Side-chain swaps in a minibinder against DnaJ homolog subfamily B member 9

The binder covers a mostly helical surface of DnaJ homolog subfamily B member 9, where lysines and an arginine lie among aromatic and aliphatic side chains, next to a loop carrying histidine, aspartate and lysine. The 92-residue minibinder meets this surface with its first and fourth helices. All structures and binding effects here are computed, not measured.

Target sequence: MGKDYYKILGIPSGANEDEIKKAYRKMALKYHPDKNKEPNAEEKFKEIAEAYDVLSDPKKRGLYDQYGEEGLKSGGGSSGGSSGSFHYTFHGDPHATFAGLG

Starting binder sequence: SGERRADLKFLLMLAEFVEEDVKHYPAELREIRRLMYILRLGINGEASDEELLRMAKGNKKRFKELKKVSGMKDEVQDSIALIEIFQDVLRQ

Predicted starting complex, target first:
Amino acid sequence: MGKDYYKILGIPSGANEDEIKKAYRKMALKYHPDKNKEPNAEEKFKEIAEAYDVLSDPKKRGLYDQYGEEGLKSGGGSSGGSSGSFHYTFHGDPHATFAGLG
Amino acid sequence: SGERRADLKFLLMLAEFVEEDVKHYPAELREIRRLMYILRLGINGEASDEELLRMAKGNKKRFKELKKVSGMKDEVQDSIALIEIFQDVLRQ
């Protein structure tokens, strides 16, 4: 049983792109390490970023909606072996996606 | 540094979400675009931390005044939070 990304963002599974963006902004600010010092805030911040990474990308969202987190991590690889496997791996900290000299 | 730059780019992305939500509200749009400009200066290394902190203080003051009258209260409050996180990043 995988993570419920819609529940993590606090939105219904039918949410549109604008609703997903607004929910991510609010949750990311709520659990940002500079604003939230609760012991589990960093873990929640990472879960929120993962949820957005999946739900904001139409392809990842489609796989997630159809197959759940398990299907997304397998990326349909067994079904698409000849075309190259799609494997989703979230790299954690949202700040890490922007790390680099640009 | 690369971590600071990543922090600022993350804040810029969140500010862009606010910009989209307030695109039909001229006062809020002007102030979020000022925040985006300040963030870009920081990302590009085009202003000192002292100058960025001064600009952020003024931008926060204007958002606090907007909060008193704005119909976009959540967006204004989120903008204030963004500025506070930005100030914290600069003070590290």
């Amino acid at each position: 049983m995988g993570k419920d990304y819609y529940k993590i963002l606090g939105i219904p599974s039918g949410a549109n792109e604008d609703e997903i963006k607004k929910a991510y902004r609010k949750m990311a600010l709520k659990y940002h390490p500079d604003k939230n010092k609760e012991p589990n805030a960093e873990e929640k911040f990472k879960e929120i970023a993962e949820a957005y990474d999946v739900l904001s990308d139409p392809k990842k969202r489609g796989l997630y909606d159809q197959y759940g987190e398990e299907g997304l991590k397998s990326g349909g690889g067994s079904s698409g072996g000849s075309s190259g496997s799609f494997h989703y791996t979230f790299h954690g900290d949202p700040h890490a996606t922007f790390a680099g000299l640009g | 540094s690369g971590e600071r730059r990543a922090d600022l780019k993350f804040l810029l992305m969140l500010a862009e979400f606010v910009e989209e939500d307030v695109k039909h509200y001229p006062a809020e749009l002007r102030e979020i675009r000022r925040l985006m400009y300040i963030l870009r200066l920081g990302i590009n290394g085009e202003a000192s931390d002292e100058e960025l902190l001064r600009m952020a203080k003024g931008n926060k003051k204007r958002f606090k005044e907007l909060k008193k009258v704005s119909g976009m209260k959540d967006e204004v409050q989120d903008s204030i939070a963004l500025i506070e996180i930005f100030q914290d990043v600069l003070r590290q």

Every swap is made in the binder. Each variant is built on and compared with the baseline, the best design so far, and its swaps are kept only if predicted binding improves.

1. Binder Arg5 grazes target Gly102, while binder Leu14 rests against target Tyr24, Arg25 and Leu29. Do p.Arg5Leu and p.Leu14Glu together raise predicted binding? They don't; they lower it sharply. No reliable bound arrangement emerges. Putting a charge into a nonpolar contact at position 14 is a plausible cause, though the pair does not isolate it.

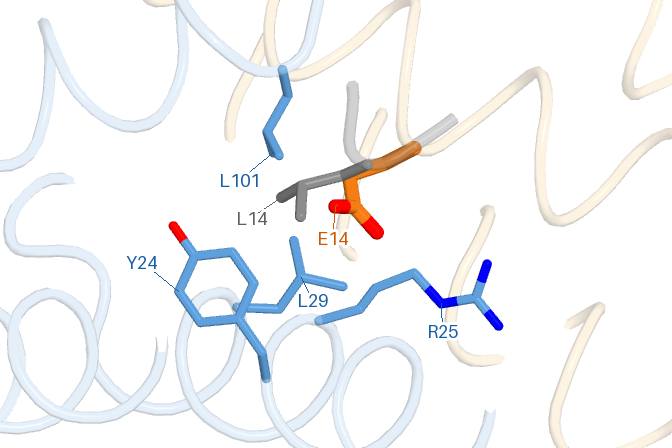
Close-up of p.Leu14Glu, with the old side chain in gray, the new one in orange, and target Tyr24, Arg25, Leu29 and Leu101 in blue. Here and below, any dashes link polar atoms that lie close in one sampled model; the text goes by what most predictions agree on, which may be fewer bonds.

2. Binder Glu3, in helix 1, has no lasting contact with the target. Does p.Glu3Arg compromise predicted binding relative to the baseline? No, it roughly matches it. The arginine only brushes target His95, probably too lightly to matter, and contacts elsewhere are both gained and lost.

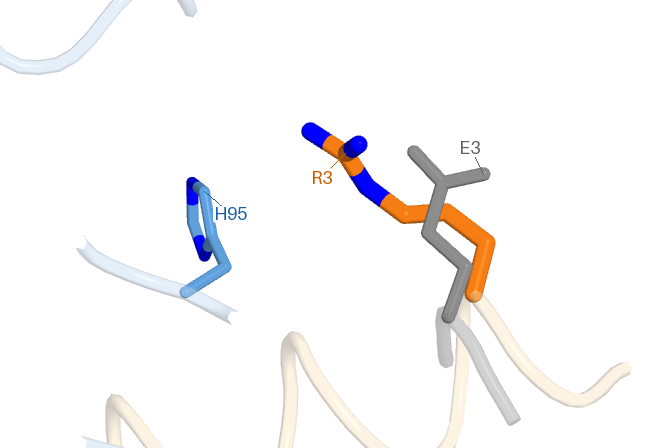
The p.Glu3Arg swap beside target His95.

3. Binder Ala6 sits against target Phe98 and Ala99. If the budget covers only variants predicted to improve binding, does p.Ala6Ser qualify? It doesn't; computed binding is flat. Serine makes only glancing contact with target His95 and Ala99, which suggests that the alanine's packing contributes little.

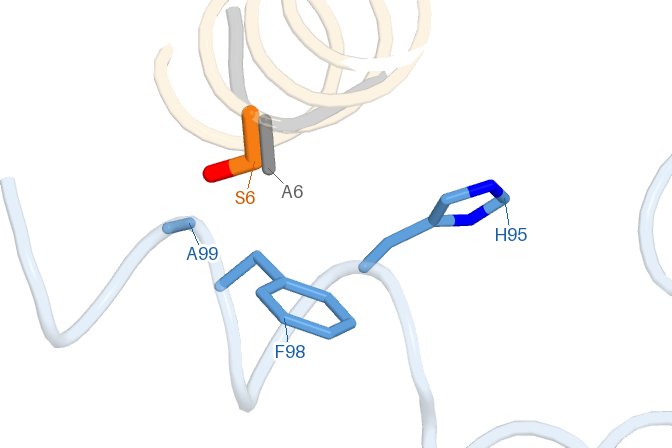
The p.Ala6Ser swap with target His95, Phe98 and Ala99.

4. Binder Gly2 has no regular target partner, while binder Glu84, in helix 4, forms a salt bridge with target Lys35. Do p.Gly2Leu and p.Glu84His raise predicted binding? They don't; it falls steeply. The modelled complex is too uncertain to read. Losing the charge pair could explain the fall, since histidine is mostly neutral, but either swap may contribute.

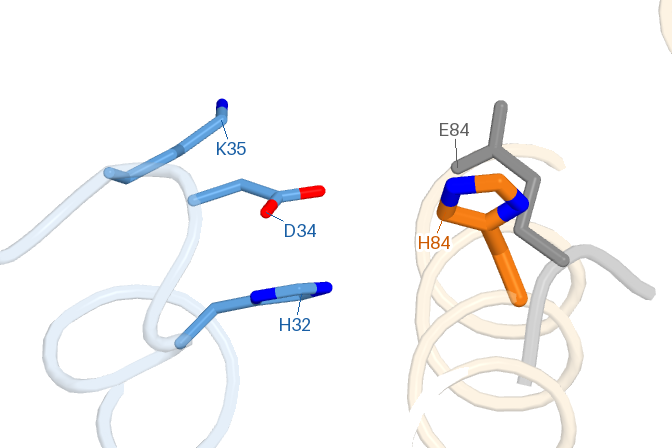
The p.Glu84His swap with target His32, Asp34 and Lys35.

5. Binder Val89 lightly touches target Asp34. Does p.Val89Ile compromise predicted binding? No, it stays about level with the baseline. Isoleucine makes the same faint contact, so its extra carbon seems to find nothing useful at this edge of the interface.

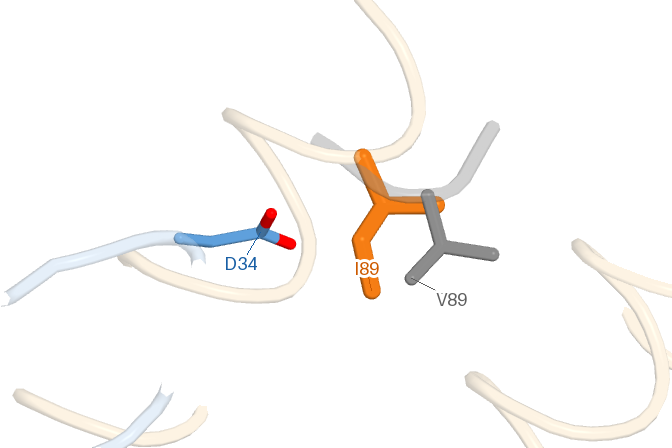
The p.Val89Ile swap beside target Asp34.

6. Binder Phe10 nestles among target Tyr24, Phe45, His95 and Phe98, and binder Ile85 lies against target His32 and Lys35. With room only for predicted improvements, does p.Phe10Trp plus p.Ile85His qualify? It doesn't; modelled binding goes down. Tryptophan hydrogen-bonds to target Tyr24 and contacts His32, Phe45, His95 and Phe98, while the new histidine keeps the isoleucine's partners. Binder Ala6 loses target Ala99, but the contacts do not clearly explain the decline.

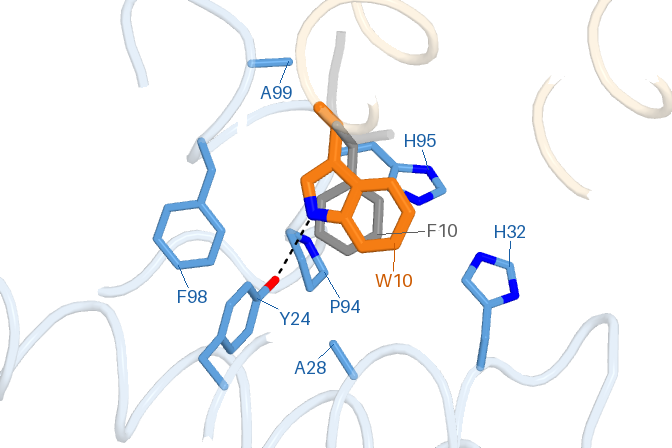
The p.Phe10Trp swap among target residues including Tyr24, His32, His95 and Phe98.

7. Binder Asp78 forms a salt bridge with target Arg25 and lies against both it and Leu29, while binder Ile85 contacts target His32 and Lys35. Do p.Asp78Glu and p.Ile85Thr raise predicted binding? They don't; they lower it greatly. The binder can no longer be placed with confidence. Glutamate keeps the charge but lengthens its reach, and threonine offers less nonpolar surface, so either might spoil the fit of helix 4.

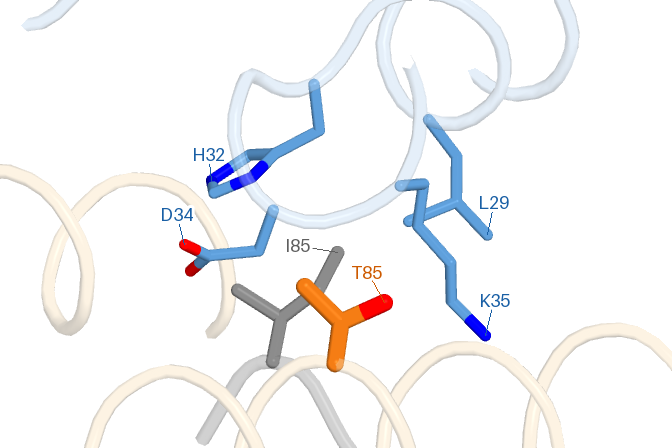
The p.Ile85Thr swap with target Leu29, His32, Asp34 and Lys35.

8. Binder Leu82 meets target Leu29, one hydrocarbon side chain against another. Does p.Leu82His compromise predicted binding? Yes, severely. No dependable complex is modelled. Because this swap stands alone, the loss belongs to position 82, where a flat, polar ring is probably a poor partner for the target's leucine.

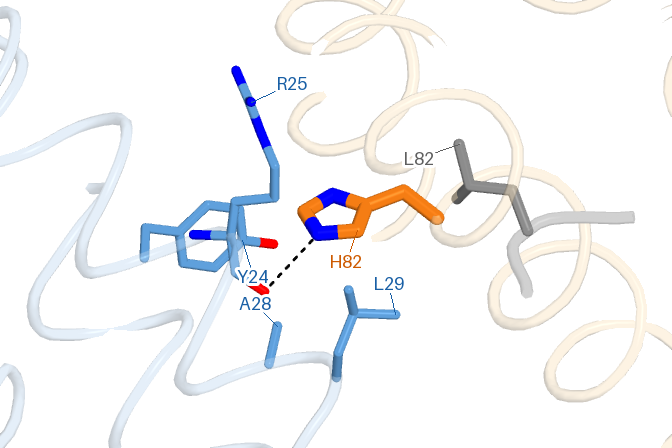
The p.Leu82His swap with target Tyr24, Arg25, Ala28 and Leu29.

9. Binder Asp88 lies against target Asp34, bringing two negative charges close together. If only predicted gains earn a place, does p.Asp88Tyr earn one? It doesn't; computed binding drops far below the baseline. There is no trustworthy structure to inspect. Tyrosine removes the like charge, so the likely trouble is that its large ring does not suit the space beside the target loop.

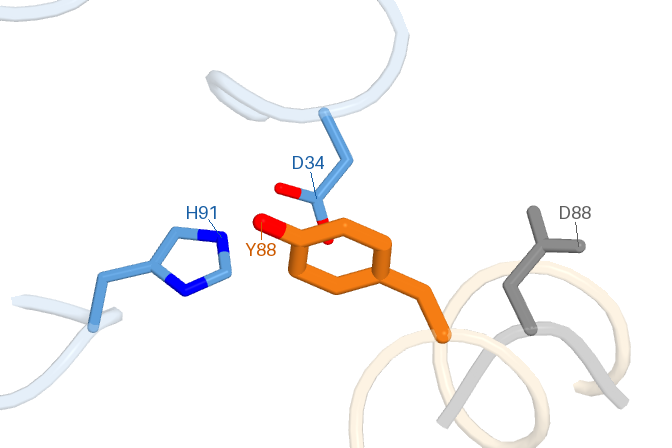
The p.Asp88Tyr swap with target Asp34 and His91.

10. Binder Gly2 sits at the start of helix 1 without a consistent target contact. Does p.Gly2Asn raise predicted binding? It doesn't; the result is flat. Asparagine finds no partner either. Elsewhere, binder Glu20 gains a salt bridge to target Lys21 and binder Gln92 a hydrogen bond to target Asp34, perhaps offset by lost packing against target Phe98 and Ala99.

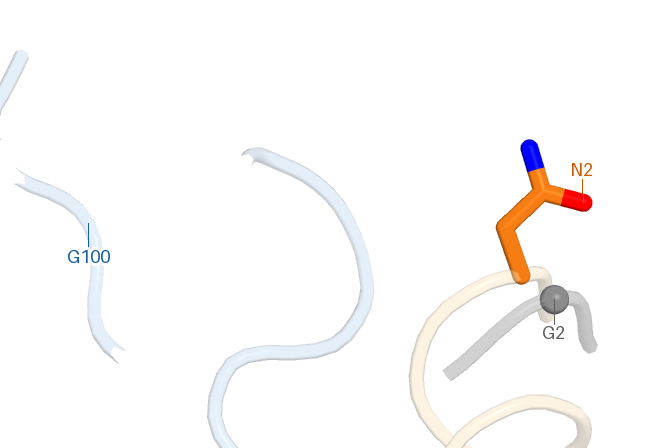
The p.Gly2Asn swap with target Gly100.

11. Binder Leu14 fits against target Tyr24, Arg25 and Leu29. Does p.Leu14Trp compromise predicted binding? Yes, by a wide margin. The binder's placement becomes uncertain, possibly because tryptophan is too bulky. Together with the glutamate in variant 1, this suggests a site suited to a nonpolar side chain of moderate size.

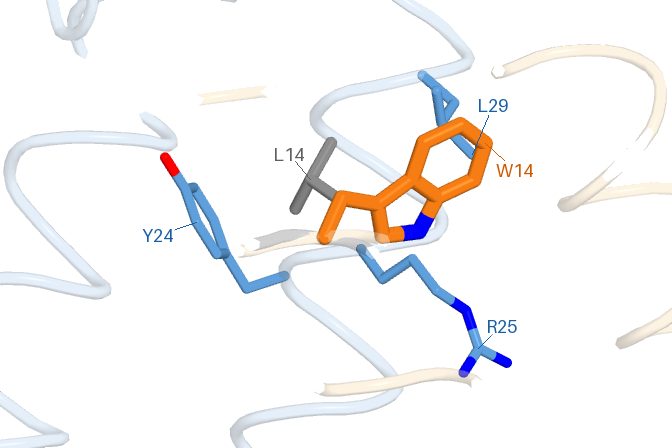
The p.Leu14Trp variant laid onto the baseline's pose, with target Tyr24, Arg25 and Leu29.

12. Binder Gly2 has no side chain and no stable hold on the target. On a budget reserved for predicted improvements, does p.Gly2His qualify? It doesn't; expected binding hardly moves. Histidine also makes no lasting contact. Binder Phe10 picks up target His32, binder Glu75 pairs with target Arg25, and binder Ala6 loses target Ala99, with no evident net effect.

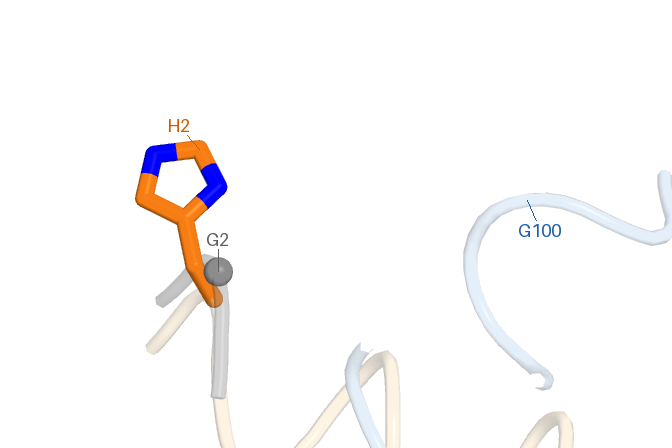
The p.Gly2His swap with target Gly100.

13. Binder Phe10 contacts the rings of target Tyr24, Phe45, His95 and Phe98, and binder Ile85 leans on target His32 and Lys35. Do p.Phe10Val and p.Ile85Asn raise predicted binding? They don't; it is far weaker. No convincing bound structure results. Both swaps remove nonpolar surface, plausibly loosening both helices, but their shares of the loss cannot be separated.

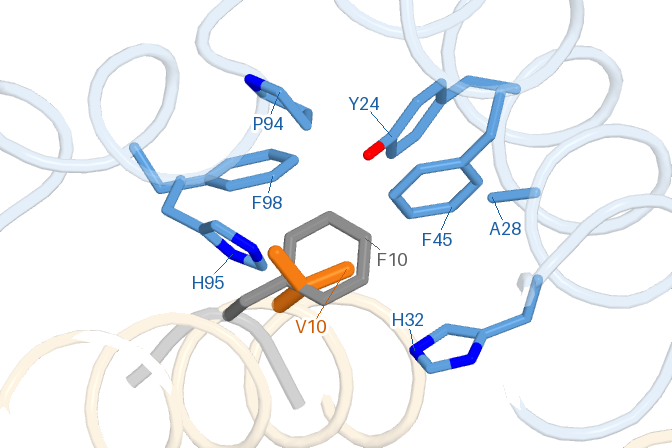
The p.Phe10Val swap among target residues including Tyr24, Phe45, His95 and Phe98.

14. Binder Arg5 only just reaches target Gly102. Does p.Arg5Ser compromise predicted binding? No, it is about equal to the baseline. Serine has no regular target contact, and binder Phe10 and Phe17 lose their packing with target Tyr24 and Arg25, respectively. The binder's arginine appears dispensable, which points toward p.Leu14Glu as the main problem in variant 1 without proving it.

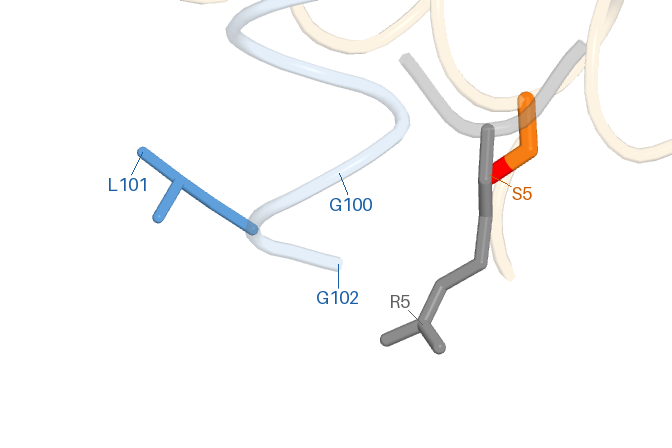
The p.Arg5Ser swap with target Gly100, Leu101 and Gly102.

15. Binder Asp88 touches target Asp34, acid beside acid. If only predicted gains are affordable, does p.Asp88Ile qualify? It qualifies; modelled binding goes up, and the swap enters the baseline. Isoleucine still contacts target Asp34, while binder Lys9 replaces Ala6 against target Ala99 and binder Met13 loses target Tyr24. Relief of charge repulsion probably helps, but tyrosine also removes the charge in variant 9, so isoleucine's more compact shape seems to matter too.

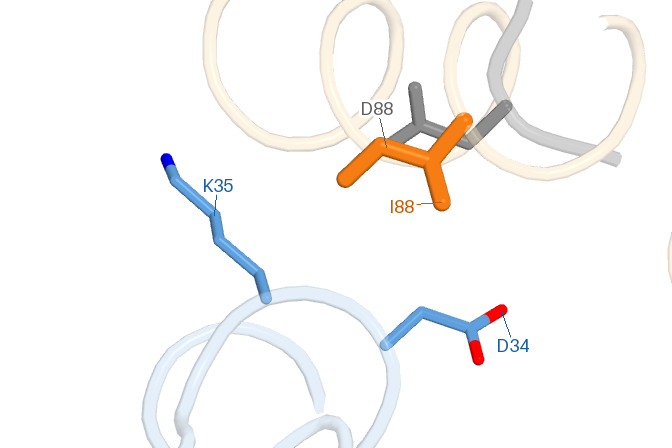
The p.Asp88Ile swap with target Asp34 and Lys35.

16. Binder Phe17 rests against target Lys21, Arg25 and Tyr52. Does p.Phe17Met raise predicted binding? It does, and it joins p.Asp88Ile in the baseline. Methionine keeps those partners and adds target Tyr24, perhaps because a flexible chain follows this surface better than a rigid ring. Binder Ile88 also gains target Lys35, while binder Phe10 loses contact with target Tyr24 and Pro94.

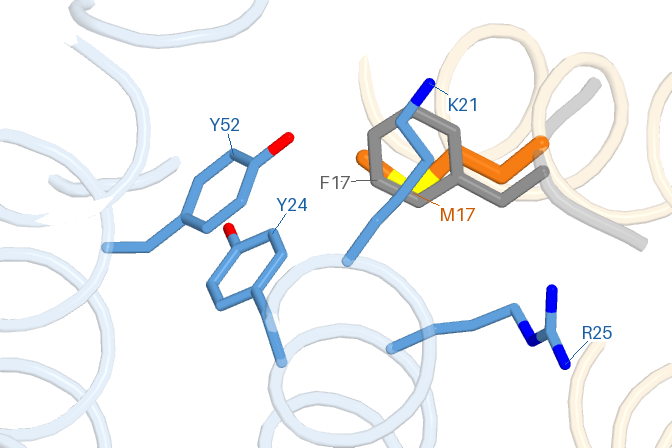
The p.Phe17Met swap with target Lys21, Tyr24, Arg25 and Tyr52.

17. Binder Gly2 still lacks a consistent partner on the target. Does p.Gly2Pro compromise predicted binding? No, it comes out much the same and is not kept. Like asparagine and histidine, proline makes no lasting contact here. This tolerance makes p.Glu84His the likelier cause of the loss in variant 4.

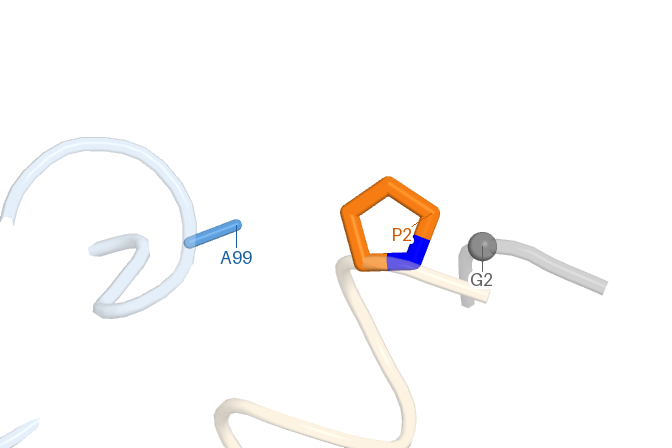
The p.Gly2Pro swap with target Ala99.

18. Binder Asp7 hydrogen-bonds to target His95 and lies near the like charge of target Asp34, while binder Leu82 contacts target Leu29. With a budget only for predicted improvements, does p.Asp7Val plus p.Leu82Ile qualify? It qualifies; computed binding rises, and both swaps enter the baseline. Valine sits against target His95, and isoleucine maintains the contact with target Leu29. Removing repulsion may outweigh the lost hydrogen bond, or isoleucine may fit better; neither swap is tested alone.

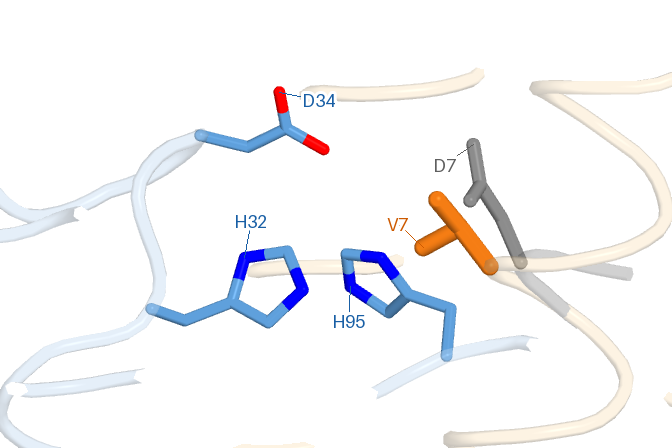
The p.Asp7Val swap with target His32, Asp34 and His95.

19. Binder Val18 touches target Arg25, and binder Glu75 forms a salt bridge with target Lys22. Do p.Val18Trp and p.Glu75Tyr raise predicted binding? They don't; they lower it. Each ring contacts the same partner as before, but the salt bridge to target Lys22 is gone, and binder Asp78 loses its packing against target Arg25. The missing charge pair, crowding around the arginine, or both could be responsible.

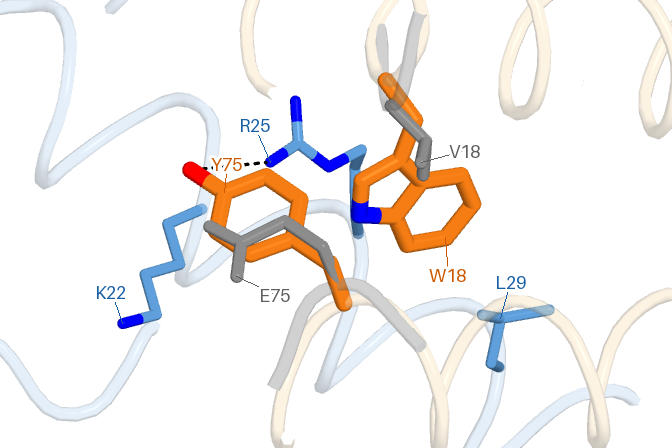
The p.Val18Trp and p.Glu75Tyr swaps with target Lys22, Arg25 and Leu29.

The best design overall is variant 18, which carries p.Asp7Val, p.Phe17Met, p.Leu82Ile and p.Asp88Ile. Its predicted binding is far better than that of the starting design, and its interface is modelled with confidence.

Final binder sequence: SGERRAVLKFLLMLAEMVEEDVKHYPAELREIRRLMYILRLGINGEASDEELLRMAKGNKKRFKELKKVSGMKDEVQDSIAIIEIFQIVLRQ

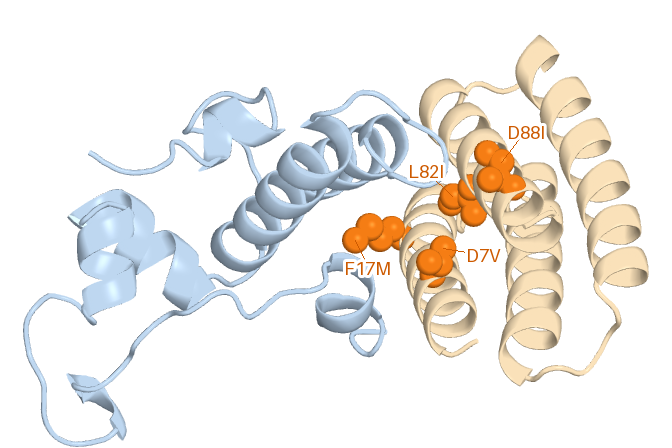
The whole final complex, with the target in pale blue, the binder in pale orange and the side chains that differ from the start as orange spheres.

Against this target, the predictions favor closely fitted nonpolar side chains bordered by acids. On binder helix 1, that means phenylalanine at position 10 among target His32, Phe45 and His95, leucine at 14 against target Arg25 and Leu29, and flexible methionine at 17 reaching target Tyr24 and Tyr52. On helix 4, they favor leucine or isoleucine at 82 against target Leu29, and isoleucine at 85 and 88 along the target loop from His32 to Lys35. The evidence for positions 10 and 85, and for valine at 7 and isoleucine at 82, comes only from paired swaps.

In the final model, binder Glu20, Asp21, Glu75, Asp78 and Glu84 form salt bridges with the basic group of target Lys21, Lys22, Arg25 and Lys35. Variants that alter the acid at 75, 78 or 84 all have weaker predicted binding, although each carries a second swap. Near target Asp34, the predictions instead favor uncharged, branched side chains. The single swaps at binder positions 2, 3, 5, 6 and 89 make little computed difference.

The predictions argue most directly against large aromatic rings at binder positions 14 and 88, histidine at 82, and an acid at 88 facing target Asp34. More tentatively, they disfavor a negative charge at 14, a much smaller or larger residue at 10, a bulky ring at 18, and polar replacements at 85.